Biochemist: Which surface of the target does this minibinder cover? The target is a phasin family protein from a Gammaproteobacteria bacterium.

Target sequence: MMQTDILSNIEKLNKTTVDAAKRLGEINTRAFERLSARQIEATSDCLEGGFKHVQMLGEAKGLRDVLAGQSRLAAELNEKVVEHMRQTAAILAEVRGEYASWVEDGLKAASESPVKKTATKKSAA

Starting binder: MSKKEKKFLKKIVVFNAAEQEKKLRKLEKRMKKDGGNPEEVEFFIKRAFRILKFLTKILLEVVD

Modelled complex:
């Protein structure tokens, strides 16, 4: 009877902390997956650009063709780089918002936990 | 936010970062075991650690 009450209180204290850590882990997992996908796509676009560059050199008929092809391929890659940067910035802004919400939710949960309530009463007593 | 509340949240942040590090180490071992090229696996994992560290930095800024 007494041991069950003690274990129940310990479980409640750990549950609040575990829930907050689990929630944070979910945010970080989604952020990691999205950022990793961005890096994989950026790497893929760089490799594709390199392949197109080699292909252009094989088809070039002279220096003017090389310079024109190089300028076109560089412009195409730059557009992709800017888009990857924009998408990454958007993901980070969303993650920052999720972190702000996590902080707010964590503070709310902490103020309502048995440990927090007990600590508050102890301070007042 | 009080100093006590910041300390509590930072403990959770540190715990979560440590658990994510463990998951990345396990993932590295699994990728090498499944026949992944060690250099490519190590490069991928190093980038993953950089992402984790960057996210942790952002989160600590939000907590502060």
């Amino acid at each position: 009877m007494m041991q069950t009450d003690i274990l129940s209180n310990i479980e409640k204290l750990n549950k609040t902390t575990v829930d907050a850590a689990k929630r944070l882990g979910e945010i970080n997992t989604r952020a990691f997956e999205r950022l990793s996908a961005r890096q994989i796509e950026a790497t893929s676009d760089c490799l594709e650009g390199g392949f197109k560059h080699v292909q252009m050199l094989g088809e070039a008929k002279g220096l003017r063709d090389v310079l024109a092809g190089q300028s076109r391929l560089a412009a195409e890659l730059n557009e992709k780089v800017v888009e990857h940067m924009r998408q990454t910035a958007a993901i980070l802004a969303e993650v920052r918002g999720e972190y702000a919400s996590w902080v707010e939710d964590g503070l709310k949960a902490a103020s309502e936990s048995p440990v927090k309530k007990t600590a508050t009463k102890k301070s007042a007593a | 936010m009080s100093k006590k509340e910041k300390k509590f949240l930072k403990k959770i942040v540190v715990f979560n970062a440590a658990e994510q590090e463990k998951k990345l180490r396990k993932l590295e071992k699994r990728m090498k075991k499944d026949g992944g090229n060690p250099e490519e696996v190590e490069f991928f994992i190093k980038r993953a650690f950089r992402i984790l560290k960057f996210l942790t930095k952002i989160l600590l800024e939000v907590v502060d």

Structural biologist: Its two helices cover a largely hydrophobic, helical surface, formed by target residues from T17 to Q39 and from L92 to about A110. All structures and outcomes here are computed, not measured.

Biochemist: What does the binder mutation M1W do?

Structural biologist: Predicted affinity decreases sharply. M1, in the binder's opening loop, rests against target V103 and L107. The mutant cannot be placed reliably, so I can only infer that a rigid indole fits less well than flexible methionine. The starting design remains the incumbent, our best so far.

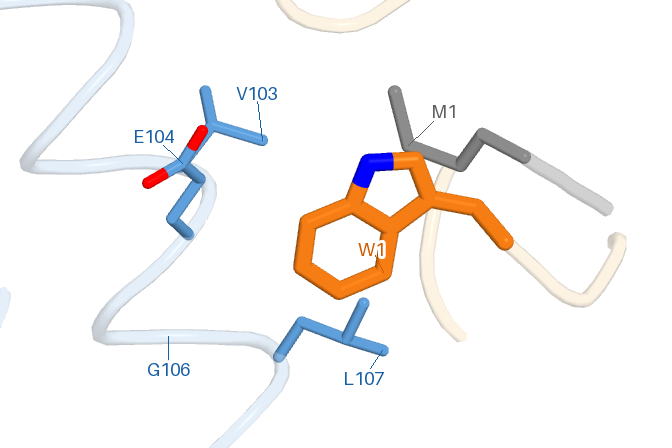
M1W beside target V103, E104, G106 and L107, with the old side chain gray, the new one orange and target residues blue. These views use one predicted model apiece and draw its polar contacts as dashes; some don't hold up in repeat predictions, and the text doesn't count them.

Biochemist: And V63K?

Structural biologist: The predicted effect is strongly negative, so it is dropped. V63, in the binder's second helix, only grazes target V103, and the mutant's placement is uncertain. That marginal contact does little to explain the loss.

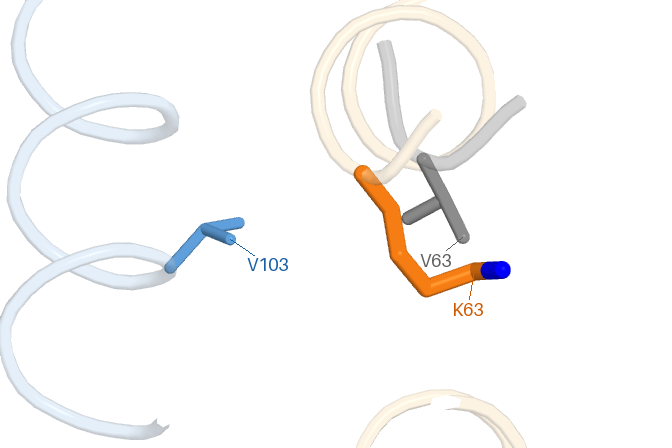
V63K with target V103.

Biochemist: What about R47I+I51S+I58V?

Structural biologist: Predicted affinity is lower, and the incumbent stays. Along the second helix, R47 hydrogen-bonds to target Q39, I51 lies against target F32, L35 and Q39, and I58 meets target R96 and Y99. No dependable complex emerges. Losing a hydrogen-bond donor and nonpolar surface could both hurt, but their effects cannot be separated.

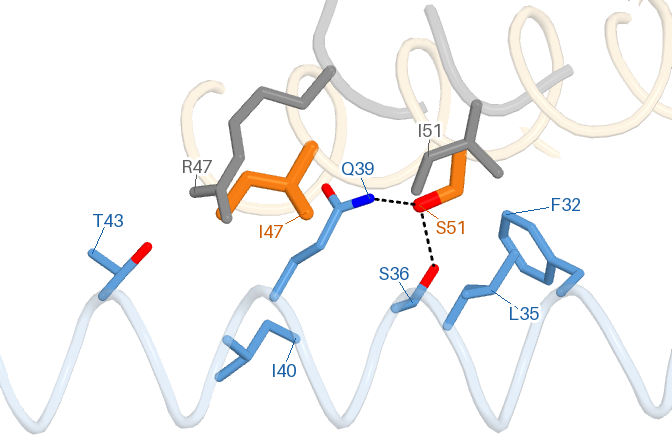
R47I and I51S near target F32, L35, S36 and Q39.

Biochemist: How does L9F fare?

Structural biologist: Predicted binding is improved. In the first helix, L9 contacts target W102, V103 and L107. Phenylalanine keeps all three and adds target G106. Glycine has no side chain, so it probably leaves a hollow that the broader ring can cover. This design becomes the incumbent.

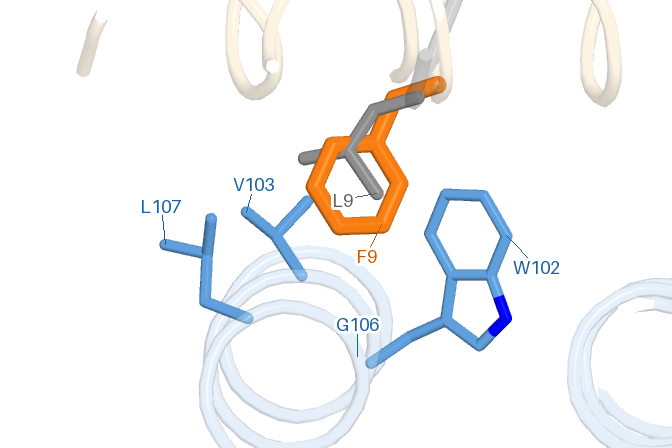
L9F with target W102, V103, G106 and L107.

Biochemist: And L52Y on that background?

Structural biologist: Predicted affinity increases. L52, in the second helix, has no persistent contact with the target, whereas tyrosine reaches target N28 and F32. A long aromatic side chain with a polar tip plausibly suits that mixed amide and aromatic patch. The incumbent now carries L9F+L52Y.

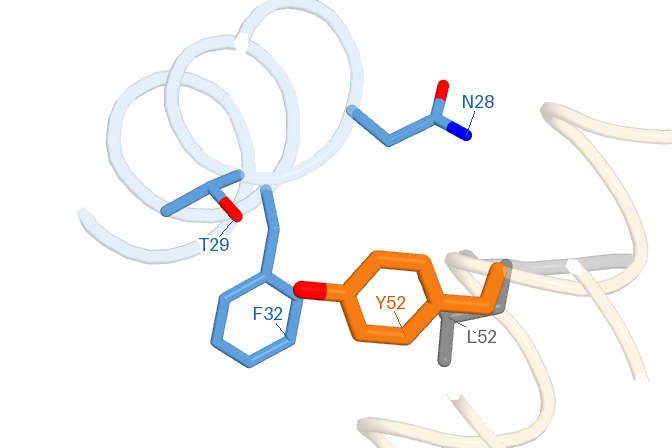
L52Y with target N28, T29 and F32.

Biochemist: What happens with N16H+K32L+Y52L?

Structural biologist: It is inferior by the score and is discarded. In the first helix, H16 keeps asparagine's contact with target L24 and forms a hydrogen bond to target N28 that the incumbent's model lacks. Binder position 32 stays off the interface. Y52L gives up target N28 and F32, and binder I12 loses target A21. Undoing the favorable tyrosine is a likely contributor, though the other mutations may matter too.

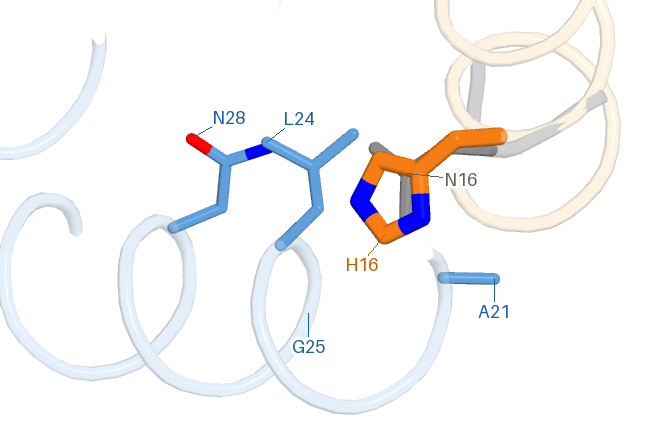
N16H with target A21, L24, G25 and N28.

Biochemist: How about F9H+L55K+V62I?

Structural biologist: Predicted affinity is far lower, leaving the incumbent in place. F9 loses its nonpolar ring, L55 normally nestles against target A31 and L35, and V62 sits on target R96, Y99 and A100. The mutant's position is unresolved. Burying lysine's charge could be costly, but no mutation is tested alone here.

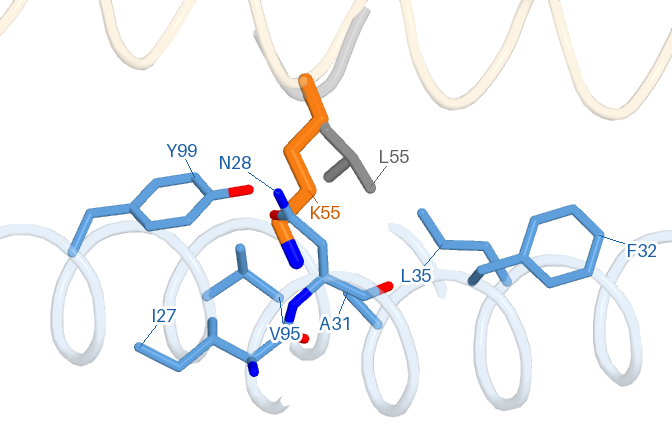
L55K, laid onto the earlier design's pose, near target A31, F32, L35 and Y99.

Biochemist: And E5F+L59W+E61I?

Structural biologist: Predicted binding is greatly reduced, and none is kept. In the incumbent, E5 touches target L107, L59 fits against target L24, Y99 and W102, and E61 forms a salt bridge with target R96. Isoleucine cannot make that bridge, and tryptophan may crowd its neighbors. Without a trustworthy model of the complex, both explanations are tentative.

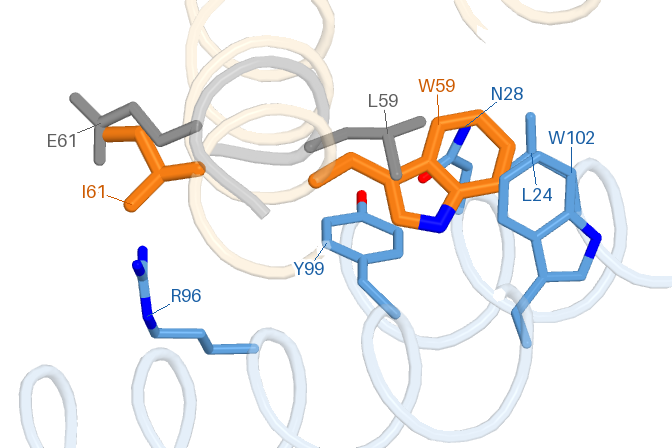
L59W and E61I, laid onto the earlier design's pose, with target L24, N28, R96, Y99 and W102.

Biochemist: What does F54Y do?

Structural biologist: Predicted binding is essentially unchanged. Either ring leans on target L92 from the second helix, so the hydroxyl seems to be tolerated without contributing. The incumbent keeps F54.

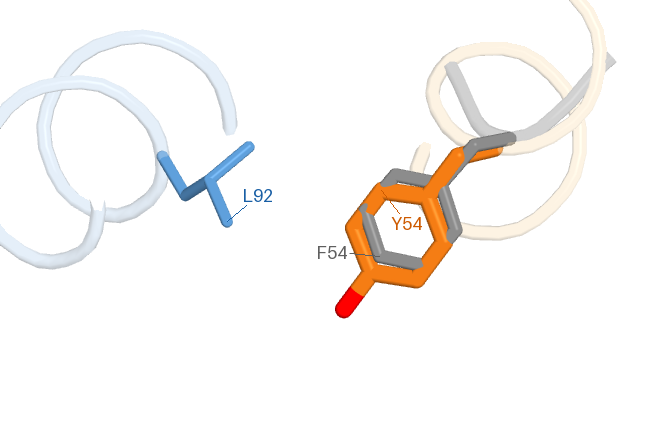
F54Y with target L92.

Biochemist: And E61D?

Structural biologist: The predicted effect is about neutral. Aspartate is shorter than glutamate but still forms the salt bridge with target R96, suggesting some latitude in the acid's length. E61 stays.

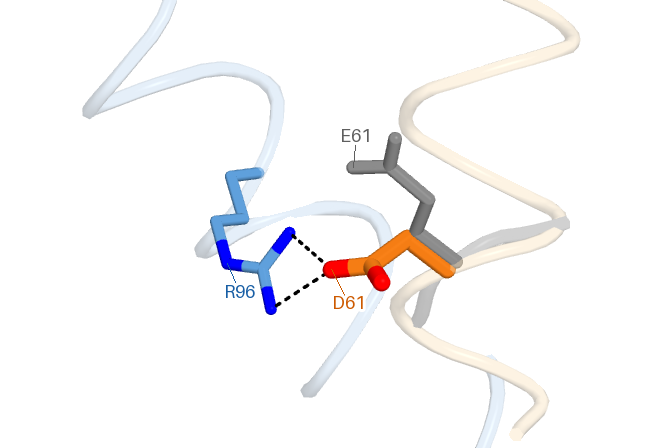
E61D with target R96.

Biochemist: What about I12N?

Structural biologist: Predicted affinity decreases steeply, so I12 is retained. It projects from the first helix onto target T17, A21 and W102. The mutant has no reliable placement, but an amide would presumably give up water there and find few hydrogen-bond partners in return.

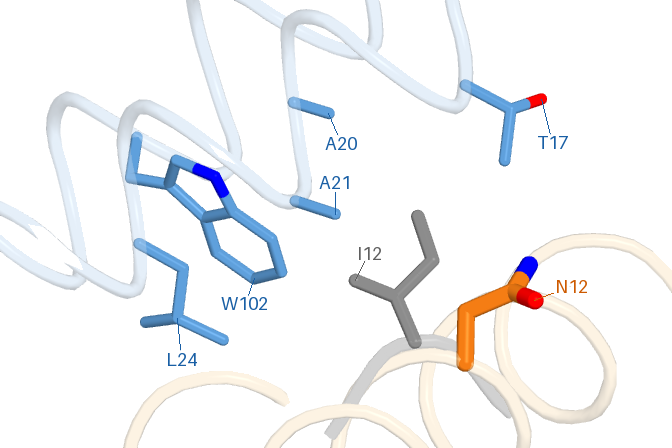
I12N, laid onto the earlier design's pose, with target T17, A20, A21, L24 and W102.

Biochemist: How does Y52F+L55I+L59M compare?

Structural biologist: It is far inferior by the score, and the incumbent stands. These second-helix positions span the target from N28, A31, F32 and L35 across to L24, Y99 and W102. The mutations remove a hydroxyl, move a branch toward the backbone and lengthen a side chain. The resulting complex is too uncertain to assign blame, but staying hydrophobic is apparently not enough.

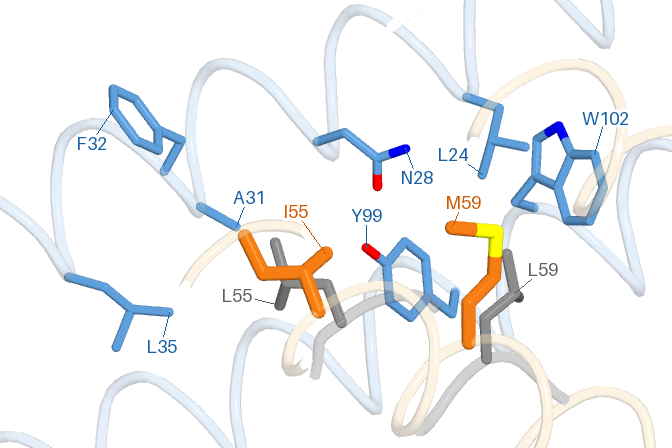
L55I and L59M with target L24, A31, L35, Y99 and W102.

Biochemist: And F9S?

Structural biologist: The predicted effect is heavily negative, so F9 stays. Serine holds on to target W102 but loses V103, G106 and L107, and binder V62 also loses target R96. With phenylalanine ahead of leucine and serine far behind, this patch appears to reward broad nonpolar coverage.

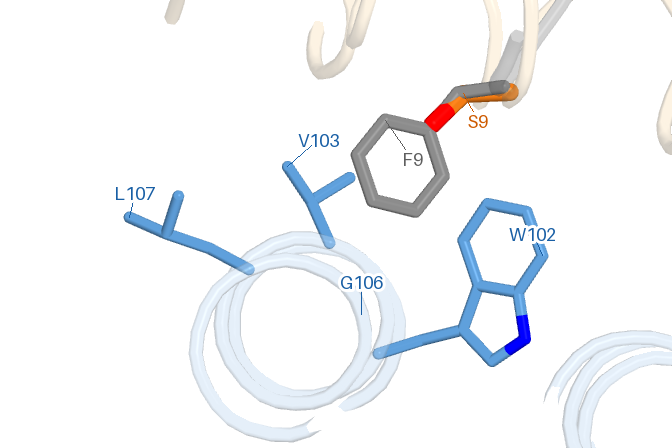
F9S with target W102, V103, G106 and L107.

Biochemist: What does L59I do?

Structural biologist: Predicted affinity is about the same. Isoleucine keeps target Y99 and W102 while losing L24, so that contact seems dispensable from this position. The mutation is not adopted.

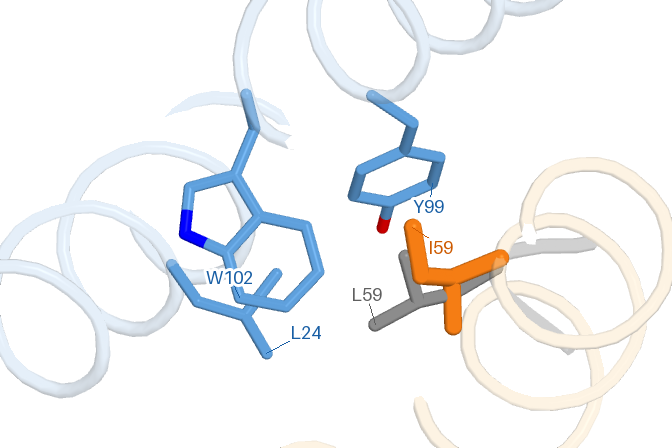
L59I with target L24, Y99 and W102.

Biochemist: And F44E+R47N+L59A?

Structural biologist: Predicted affinity is higher, and this becomes the incumbent. Binder position 44 has no lasting target contact before or after. R47 merely rests against target Q39 in the previous incumbent, while N47 hydrogen-bonds to it. A59 keeps Y99 but loses L24 and W102 on the target. Meanwhile, binder V13 gains target L24, and the backbone of binder L55 hydrogen-bonds to target Y99. Alanine may let the helices settle closer, but the gain belongs to the three mutations together.

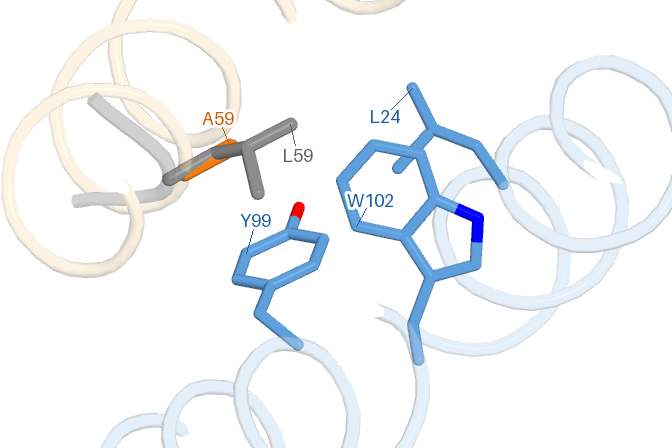
L59A with target L24, Y99 and W102.

Biochemist: What about V62T?

Structural biologist: Predicted binding is practically unchanged. Near the end of the second helix, threonine keeps target Y99 and A100 but loses R96. Its valine-like shape probably preserves enough packing. V62 stays.

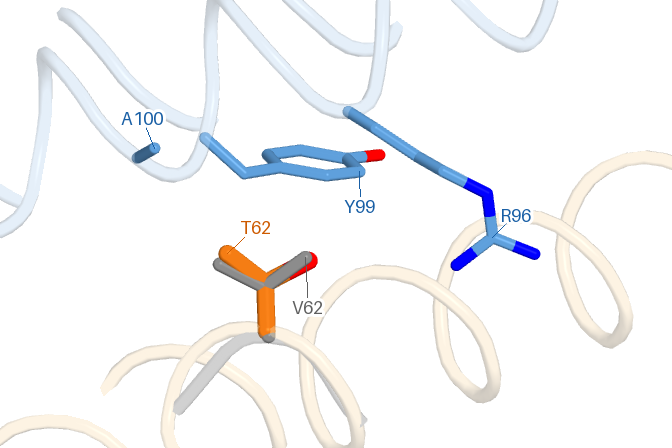
V62T with target R96, Y99 and A100.

Biochemist: Which design is best overall?

Structural biologist: The one carrying L9F+F44E+R47N+L52Y+L59A. Its predicted affinity is much higher than the starting design's, and its interface is modelled with confidence.

Final binder: MSKKEKKFFKKIVVFNAAEQEKKLRKLEKRMKKDGGNPEEVEFEIKNAFRIYKFLTKIALEVVD

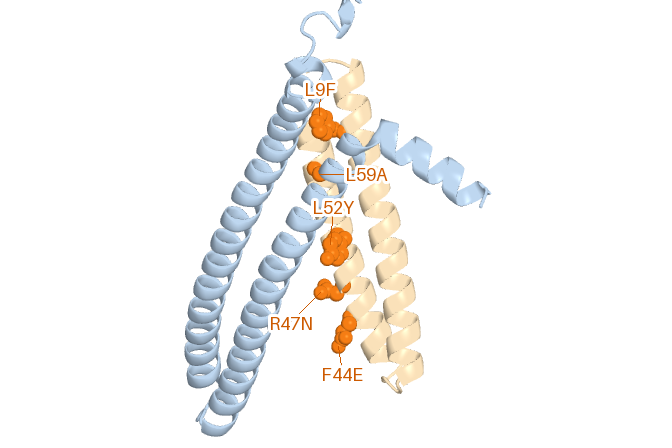
The final complex, with the target pale blue, the binder pale orange and side chains that differ from the start as orange spheres.

Biochemist: So what does this target want from a binder?

Structural biologist: The predictions favor closely fitted nonpolar side chains with a few polar partners. On the binder's first helix, that means phenylalanine at 9 over target W102, V103, G106 and L107, and isoleucine at 12 against target A21 and W102. On the second, they favor tyrosine at 52 against target N28 and F32. Binder I51, L55 and I58 complete the core, although the evidence for them comes only from combined mutations.

Among polar contacts, the best model pairs binder N16 with target N28, N47 with target Q39, and E61 with target R96, where aspartate also serves. Binder position 54 accepts phenylalanine or tyrosine, and 62 accepts valine or threonine. Position 59 can be small, at least alongside E44 and N47.

The predictions argue against small polar residues at binder positions 9 and 12, tryptophan at 1 and lysine at 63. More tentatively, they discourage a charge at 55 or extra bulk at 59.